User: A tryptophan sits near one end of a mostly helical site on serine hydroxymethyltransferase from Bacillales, the target for a 79-residue minibinder.

Target sequence: MFSFIKDPRLGISLPQLDLEWTQYNKETQQEILLKWEKIRGSIPDRIKELEEEINDKQAQLNDEADFERSCELNSEIAGHASVINDLWLWYRMNQHVSSSKIHS

Starting binder: SNEEEEEEIEYMIELLAYMLKVITVLRIIIFFLKKMVLFSPELSEEEKKELKKILDRMDKSLEEMKEGAKEIYEILKEQ

The predicted pose of the binder on its target:
Amino acid sequence: MFSFIKDPRLGISLPQLDLEWTQYNKETQQEILLKWEKIRGSIPDRIKELEEEINDKQAQLNDEADFERSCELNSEIAGHASVINDLWLWYRMNQHVSSSKIHS
Amino acid sequence: SNEEEEEEIEYMIELLAYMLKVITVLRIIIFFLKKMVLFSPELSEEEKKELKKILDRMDKSLEEMKEGAKEIYEILKEQ
């Protein structure tokens, strides 16, 4: 049994596996991998959305005279950057896991 | 006079706001460096892990600088 649960911070669904990988039959393994590849393929578009938001907030910051609002914009930009970094980690990690689990 | 003191306080706050802009640029640079490290073909996985720790530490320092600027701002706005 497995599921894909949306992570609201990342904005993508992540796999939740109830068994060790080798305990799934080949049809189920292929289903999991296909579903993950679709989600992984959406990661670059999700990152572009976040980068556009960072650019907008940076432009707001450049024109912002209020100190407290400037702090908020800094925190929002840092939060988006953190999400982007985590999304790249998920994007990169998949190839290693896929290859290993299929051939074992 | 009160007017001259208020102008000096406003100028200091303006400098703090400018400092926030600089801090933000530095955090964005660190973000790009973290991406470059992650995807580097020249670095081992051990080197990537160590550089990521250093870059994370640099960003934490910038967050602390932001918090310091906020503390100064709170003192100044009470003037």

How are substitutions in the binder judged?

Expert: Structures and binding changes alike come from a computational model, with nothing measured. Each design is compared with the parent, the best design so far.

User: Take isoleucine in place of Met19 and phenylalanine in place of Leu38. Met19 has no steady contact, while Leu38 touches target Trp88, Leu89 and Arg92. Is predicted affinity intact?

Expert: It actually increases, and this becomes the parent. Phe38 keeps those neighbours and adds a backbone hydrogen bond to target Arg92, while Ile19 stays off the interface. The ring may fit well, though neither substitution is isolated.

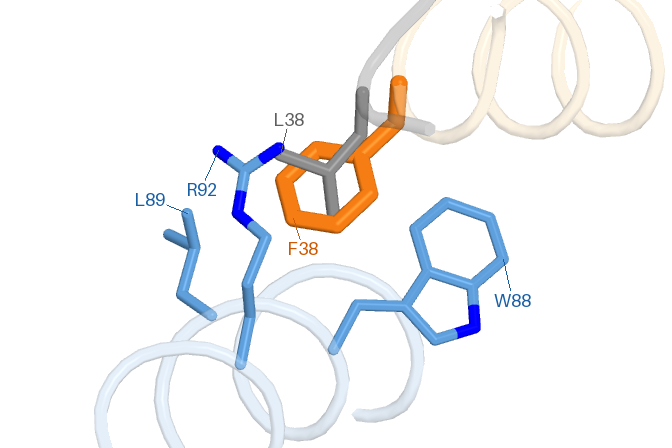
Phenylalanine (orange) in place of Leu38 (gray), beside target Trp88, Leu89 and Arg92 (blue). Dashes in these pictures mark polar contacts in a single prediction; the text goes by what most predictions agree on, which may be fewer bonds.

User: Should I expect a boost from alanine in place of Thr24 and glutamine in place of Arg27? Both originals hydrogen-bond to target Asn74, and Thr24 also meets target Leu61 and Ile77.

Expert: No, expect a steep decline. Both replacements only graze the target, and those hydrogen bonds disappear. Alanine is probably too small to fill the space at 24.

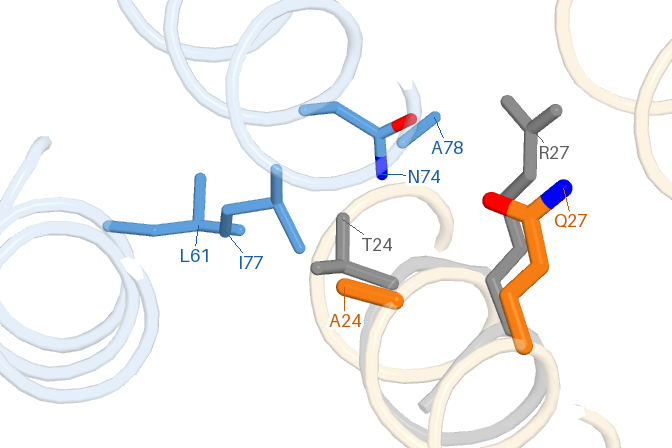
Alanine in place of Thr24 and glutamine in place of Arg27, near target Leu61, Asn74 and Ile77.

User: How does methionine in place of Leu20, with proline in place of Arg27, rank? Leu20 lies against target Phe67, Ser70, Cys71 and Asn74, and Arg27 bonds to that asparagine.

Expert: Far below the parent in predicted binding. The model cannot place this binder reliably, so its contacts are unknown. Proline may disrupt the first helix.

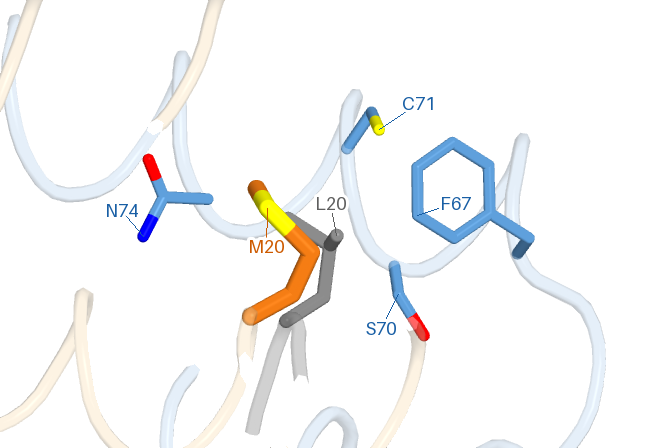
Methionine in place of Leu20, near target Phe67, Ser70, Cys71 and Asn74.

User: Consider arginine in place of Lys21, leucine in place of both Phe31 and Phe38, and valine in place of Ala69. On the target, Lys21 touches Leu61, Asn62 and the Glu64 backbone; Phe31 touches Ala81, Ile84 and Trp88; Phe38 touches Trp88, Leu89 and Arg92; and Ala69 touches Phe67. Is recognition compromised?

Expert: No, predicted recognition is about the same, and the parent stays. Leu31 trades target Trp88 for Asn85, and the hydrogen bonds from 21 and 38 go. Most packing survives, which may explain the tolerance.

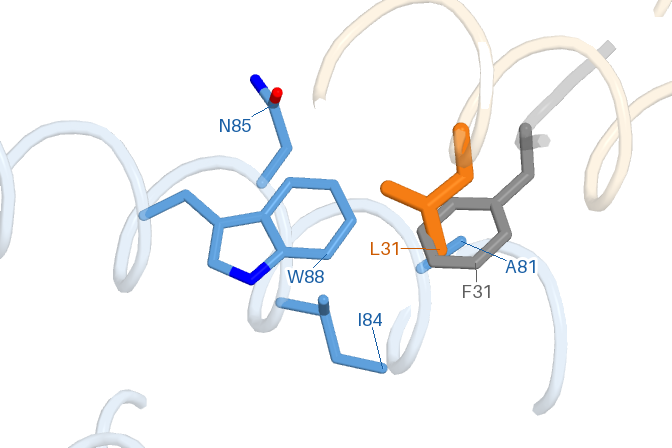
Leucine in place of Phe31, near target Ala81, Ile84, Asn85 and Trp88.

User: Is arginine in place of both Lys21 and Ile23 a downgrade? Lys21 reaches target Leu61, Asn62 and Glu64, while Ile23 just brushes target Asn74.

Expert: Yes, a large predicted downgrade, with no dependable binding arrangement. Arg21 also appears in the previous, level design, so suspicion falls on the long, charged side chain at 23.

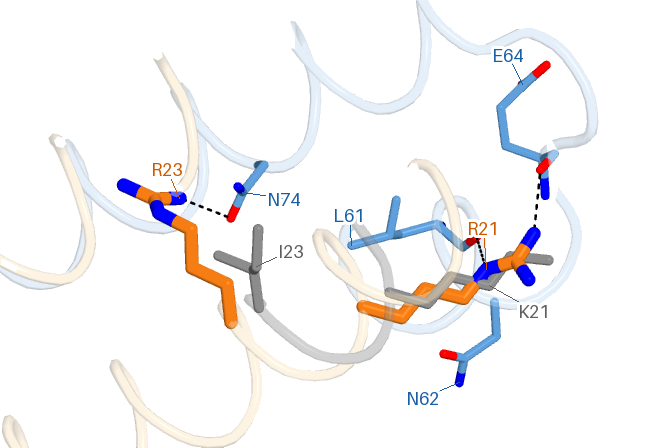
Arginine in place of Lys21 and Ile23, near target Leu61, Asn62, Glu64 and Asn74.

User: Does affinity survive phenylalanine in place of Leu16 and tryptophan in place of Lys35? Leu16 touches target Phe67, and Lys35 lies along target Trp88 and forms a salt bridge with target Glu51.

Expert: No, predicted affinity drops sharply, and the binder's position is uncertain. Tryptophan cannot make that salt bridge, and either ring might crowd the interface.

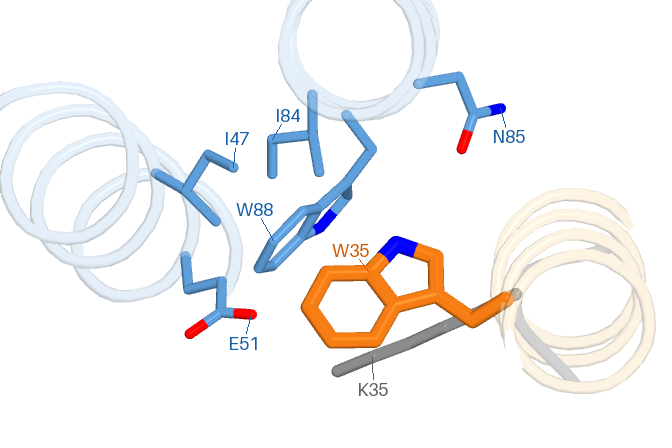
Tryptophan in place of Lys35, near target Glu51, Ile84 and Trp88.

User: Might phenylalanine in place of Leu20 and tyrosine in place of Lys70 boost binding? Both originals touch target Phe67 and Cys71, and Leu20 also meets target Ser70 and Asn74.

Expert: No, expect a decline. The rings keep the same partners, but binder Ile28 loses target Ile77 and binder Ala69 loses target Phe67. Extra bulk may shift the helices.

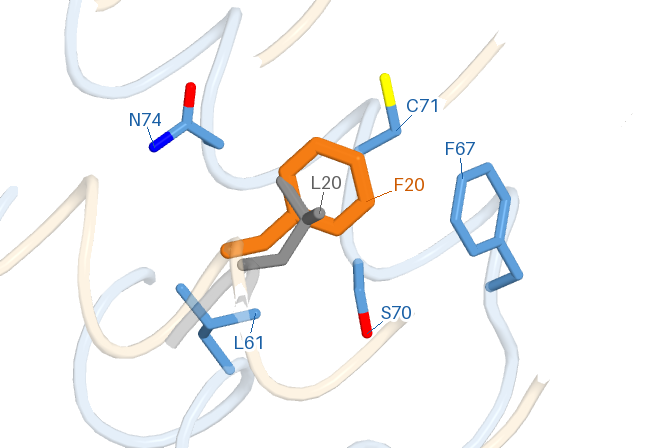
Phenylalanine in place of Leu20, near target Phe67, Ser70, Cys71 and Asn74.

User: Where does histidine in place of Lys21, with isoleucine in place of Phe31, rank? Lys21 contacts target Leu61, Asn62 and Glu64, and Phe31 contacts target Ala81, Ile84 and Trp88.

Expert: Far below the parent, as modelled. His21 loses the hydrogen bond to target Glu64, and Ile31 reaches only target Ala81. Isoleucine branches close to the backbone, which may suit this spot less than leucine's shape.

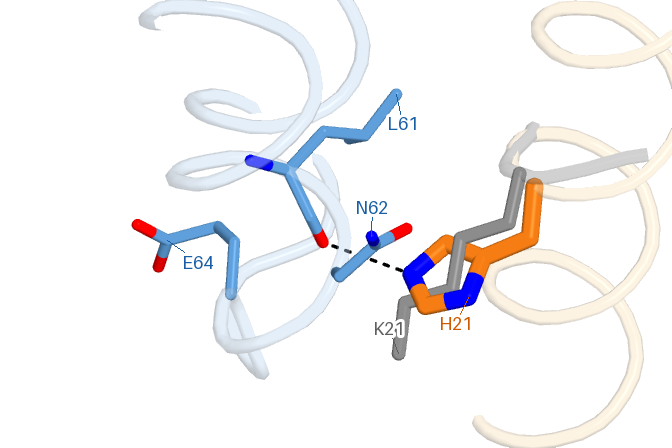
Histidine in place of Lys21, near target Leu61, Asn62 and Glu64.

User: Take phenylalanine in place of Leu20, methionine in place of Ile28, leucine in place of Phe31 and glutamine in place of Tyr73. On the target, Leu20 and Tyr73 share Phe67, Tyr73 also meets Glu68, Ile28 meets Gln58 and Ile77, and Phe31 meets Ala81, Ile84 and Trp88. Does recognition suffer?

Expert: Yes, severely in the prediction, and no trustworthy complex emerges. Changing both contacts around target Phe67 may be costly, but the four effects cannot be separated.

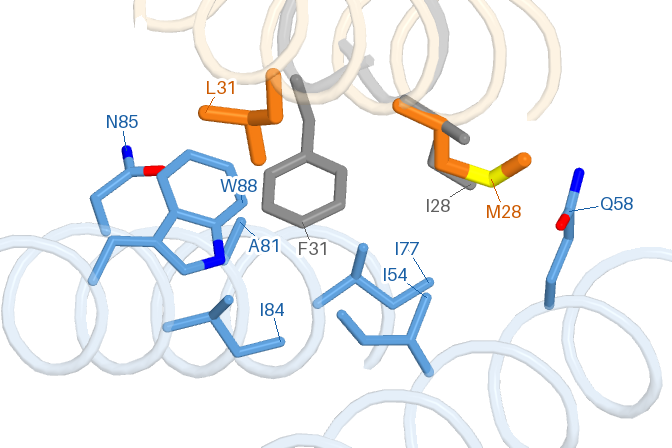
Leucine in place of Phe31 and methionine in place of Ile28, laid onto the parent's pose near target Gln58, Ile77, Ile84 and Trp88.

User: Is leucine in place of Phe31, with glutamine in place of Lys70, a downgrade? Phe31 touches target Ala81, Ile84 and Trp88, and Lys70 touches target Phe67 and Cys71.

Expert: No, it is a predicted upgrade and the new parent. Both positions keep their partners, while binder Ile28 trades target Ile77 for Ile54 and binder Lys34 gains target Trp88. The helix may settle better, though the credit cannot be divided.

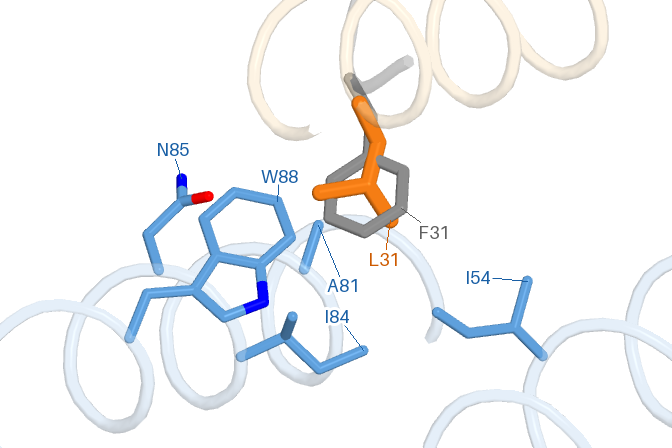
Leucine in place of Phe31, near target Ile54, Ala81, Ile84 and Trp88.

User: Is affinity intact with alanine in place of both Leu20 and Leu31, leucine in place of Lys21 and serine in place of Lys35? On the target, Leu20 covers Phe67 and Cys71, Lys21 meets Leu61 and Asn62, Leu31 and Lys35 share Trp88, and Lys35 pairs with Glu51.

Expert: No, computed affinity falls steeply, with no reliable placement. Shrinking three interface side chains probably removes too much buried surface.

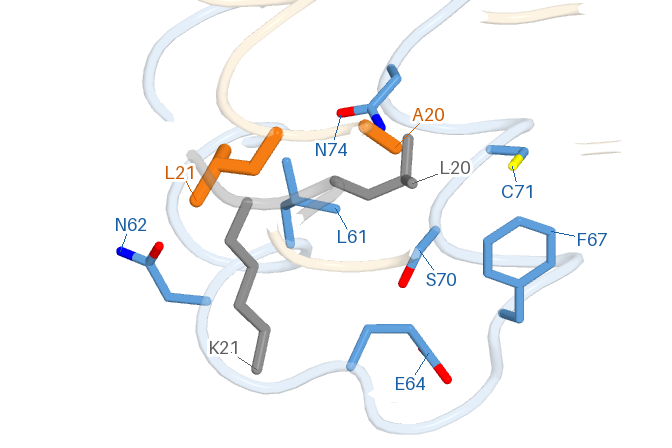
Alanine in place of Leu20 and leucine in place of Lys21, near target Leu61, Asn62, Phe67 and Cys71.

User: Should I expect a boost from glutamate in place of Ala17, aspartate in place of both Glu63 and Lys77, and asparagine in place of Gln70? On the target, Ala17 grazes Ala65 and Phe67, Glu63 grazes Asn74, Gln70 touches Phe67 and Cys71, and Lys77 pairs with Glu68.

Expert: No, expect a large decline. Glu17 gains hydrogen bonds to target Phe67 and Ser70, but the salt bridges from binder positions 77 and 35 vanish. Added negative charge probably suits this acidic stretch of the target poorly.

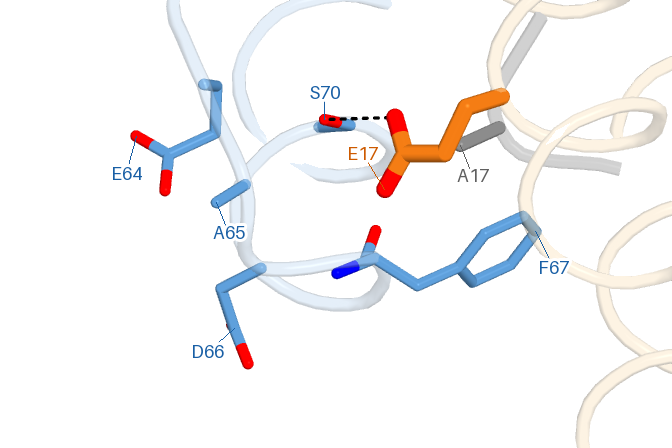
Glutamate in place of Ala17, near target Glu64, Asp66, Phe67 and Ser70.

User: How does phenylalanine in place of Lys34, with lysine in place of Arg57, rank? Lys34 touches target Trp88, and Arg57 has no lasting contact.

Expert: Below the parent in the prediction. Phe34 meets target Asn85 instead, Lys57 stays clear, and binder Leu31 also loses target Trp88. Poorer coverage of the tryptophan may be the cost.

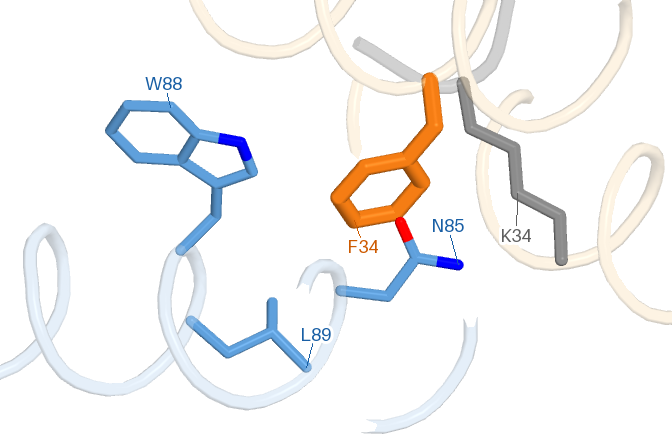
Phenylalanine in place of Lys34, near target Asn85, Trp88 and Leu89.

User: Do leucine in place of Phe39 and valine in place of Ala69 compromise recognition? The originals touch target Trp88 and Phe67, respectively.

Expert: Yes, predicted recognition suffers greatly. Both contacts persist, but binder Leu31 and Lys34 lose target Trp88, and binder Gln70 loses target Phe67. Val69 appears earlier in a level design, so losing the ring at 39 is the likelier cause.

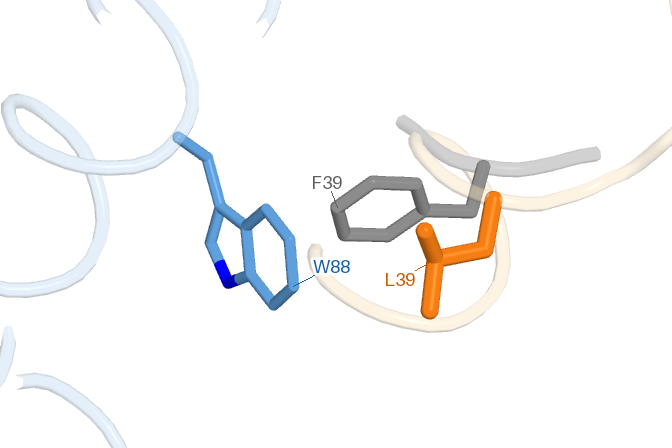
Leucine in place of Phe39, beside target Trp88.

User: Is methionine in place of Leu16, with glutamate in place of Lys35, a downgrade? Leu16 touches target Phe67, and Lys35 contacts target Trp88 and Glu51.

Expert: Yes, a predicted downgrade. Met16 keeps its contact and Glu35 hydrogen-bonds to target Trp88, but the salt bridge with target Glu51 becomes a meeting of like charges. That repulsion plausibly outweighs the new bond.

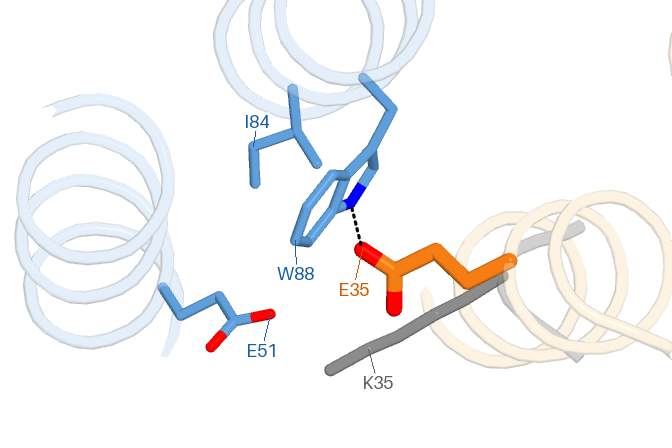
Glutamate in place of Lys35, near target Glu51, Ile84 and Trp88.

User: Consider isoleucine in place of Ala17, valine in place of Thr24, and leucine in place of both Ile28 and Phe38. On the target, Ala17 grazes Ala65 and Phe67; Thr24 touches Leu61 and Ile77 and bonds to Asn74; Ile28 touches Ile54 and Gln58; and Phe38 touches Trp88, Leu89 and Arg92. Does affinity hold?

Expert: Predicted affinity rises, making this the parent. On the target, Ile17 rests against Ala65, Phe67 and Ser70, and Val24 fits among Gln58, Leu61, Asn74 and Ile77. Leu28 keeps only Ile54, and Leu38 keeps its neighbours. Fuller nonpolar packing may outweigh the hydrogen bonds lost at 24 and 27, though no substitution is isolated.

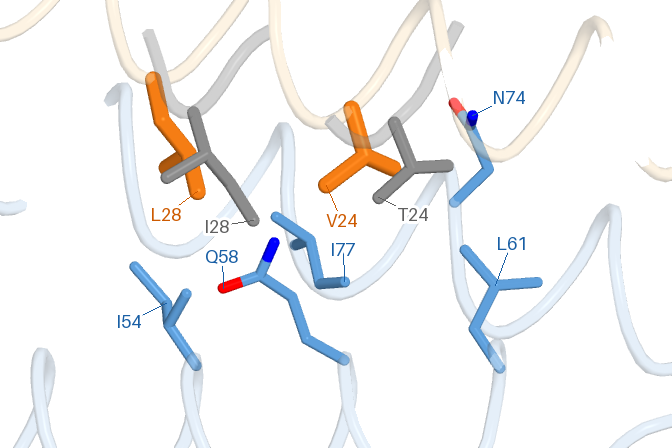
Valine in place of Thr24 and leucine in place of Ile28, near target Ile54, Gln58, Leu61, Asn74 and Ile77.

User: Might proline in place of Ser1 and lysine in place of Glu14 boost binding? Neither original steadily touches the target.

Expert: No, expect essentially no change, probably because both replacements also stay off the interface. The parent stays.

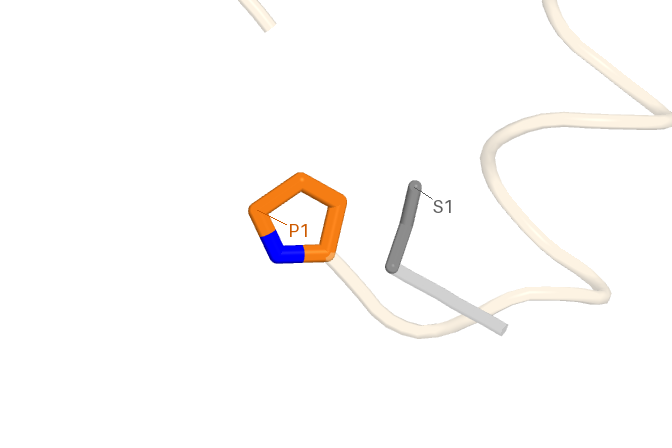
Proline in place of Ser1, with no target residue close enough to draw.

User: Where does glutamine in place of Lys66, with asparagine in place of Ala69, rank? Lys66 touches target Cys71 and Asn74 and hydrogen-bonds to target Ser75, while Ala69 touches target Phe67.

Expert: About level in predicted binding, so the parent stays. Gln66 keeps the hydrogen bond and Asn69 keeps its contact, which may suffice, although binder Gln70 loses its partners.

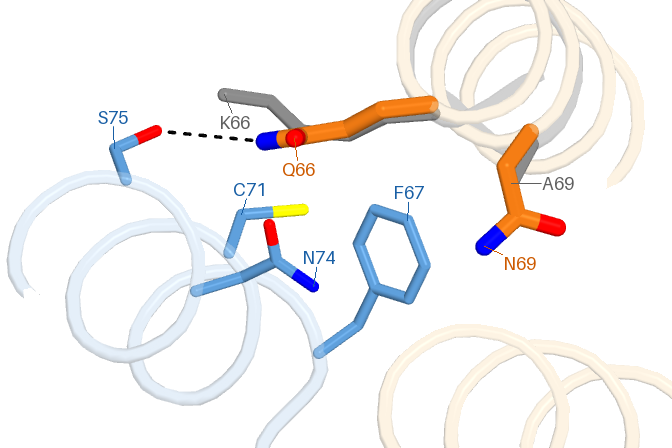
Glutamine in place of Lys66 and asparagine in place of Ala69, near target Phe67, Cys71, Asn74 and Ser75.

User: Do alanine in place of Leu28 and methionine in place of Leu31 compromise recognition? Leu28 touches target Ile54, and Leu31 touches target Ala81, Ile84 and Asn85.

Expert: Yes, predicted recognition weakens. Ala28 makes no steady contact and Met31 loses target Asn85, probably leaving the middle of the interface underfilled.

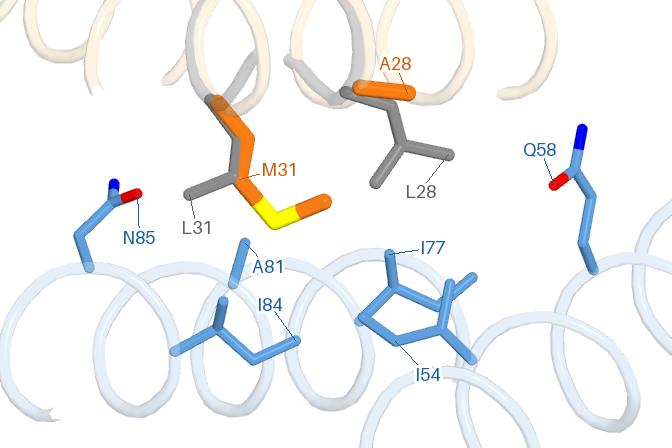
Methionine in place of Leu31 and alanine in place of Leu28, near target Ile54, Ala81, Ile84 and Asn85.

User: Which design is best overall, and what does this target want?

Expert: The best carries Ile17, Ile19, Val24, Leu28, Leu31 and Gln70, with position 38 back to leucine. It is predicted to bind far better than the start, with a confidently modelled interface.

Final binder: SNEEEEEEIEYMIELLIYILKVIVVLRLIILFLKKMVLFSPELSEEEKKELKKILDRMDKSLEEMKEGAQEIYEILKEQ

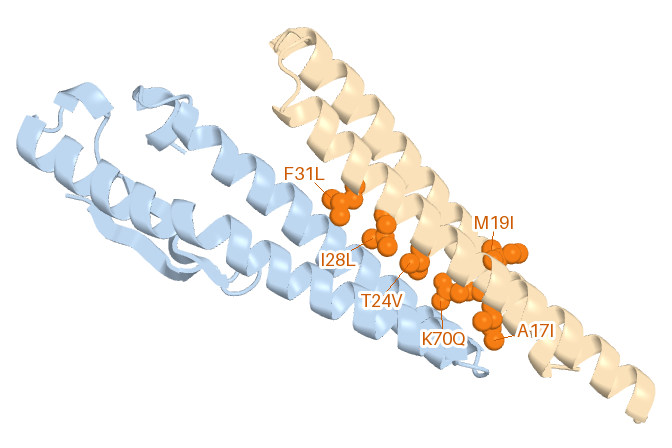
The final complex, with the target pale blue, the binder pale orange and side chains that differ from the start as orange spheres.

The predictions favor a stripe of medium-sized nonpolar side chains on the binder's first helix: Leu16, Ile17 and Leu20 around target Phe67, Val24 between target Leu61 and Ile77, Leu28 against target Ile54, and Leu31 on target Ala81 and Ile84. Around target Trp88, they favor Lys35, an aromatic ring at 39, and leucine or phenylalanine at 38. On the second helix, the favored design keeps Tyr73 against target Phe67, Lys77 paired with target Glu68, and a hydrogen-bonding side chain at 66 for target Ser75.

Since substitutions come in groups, the warnings are inferences. The predictions argue against alanine at binder positions 20, 24, 28 and 31, rings at 16, 20 and 34, arginine at 23, proline at 27, and acidic side chains facing target Glu51 or Glu68.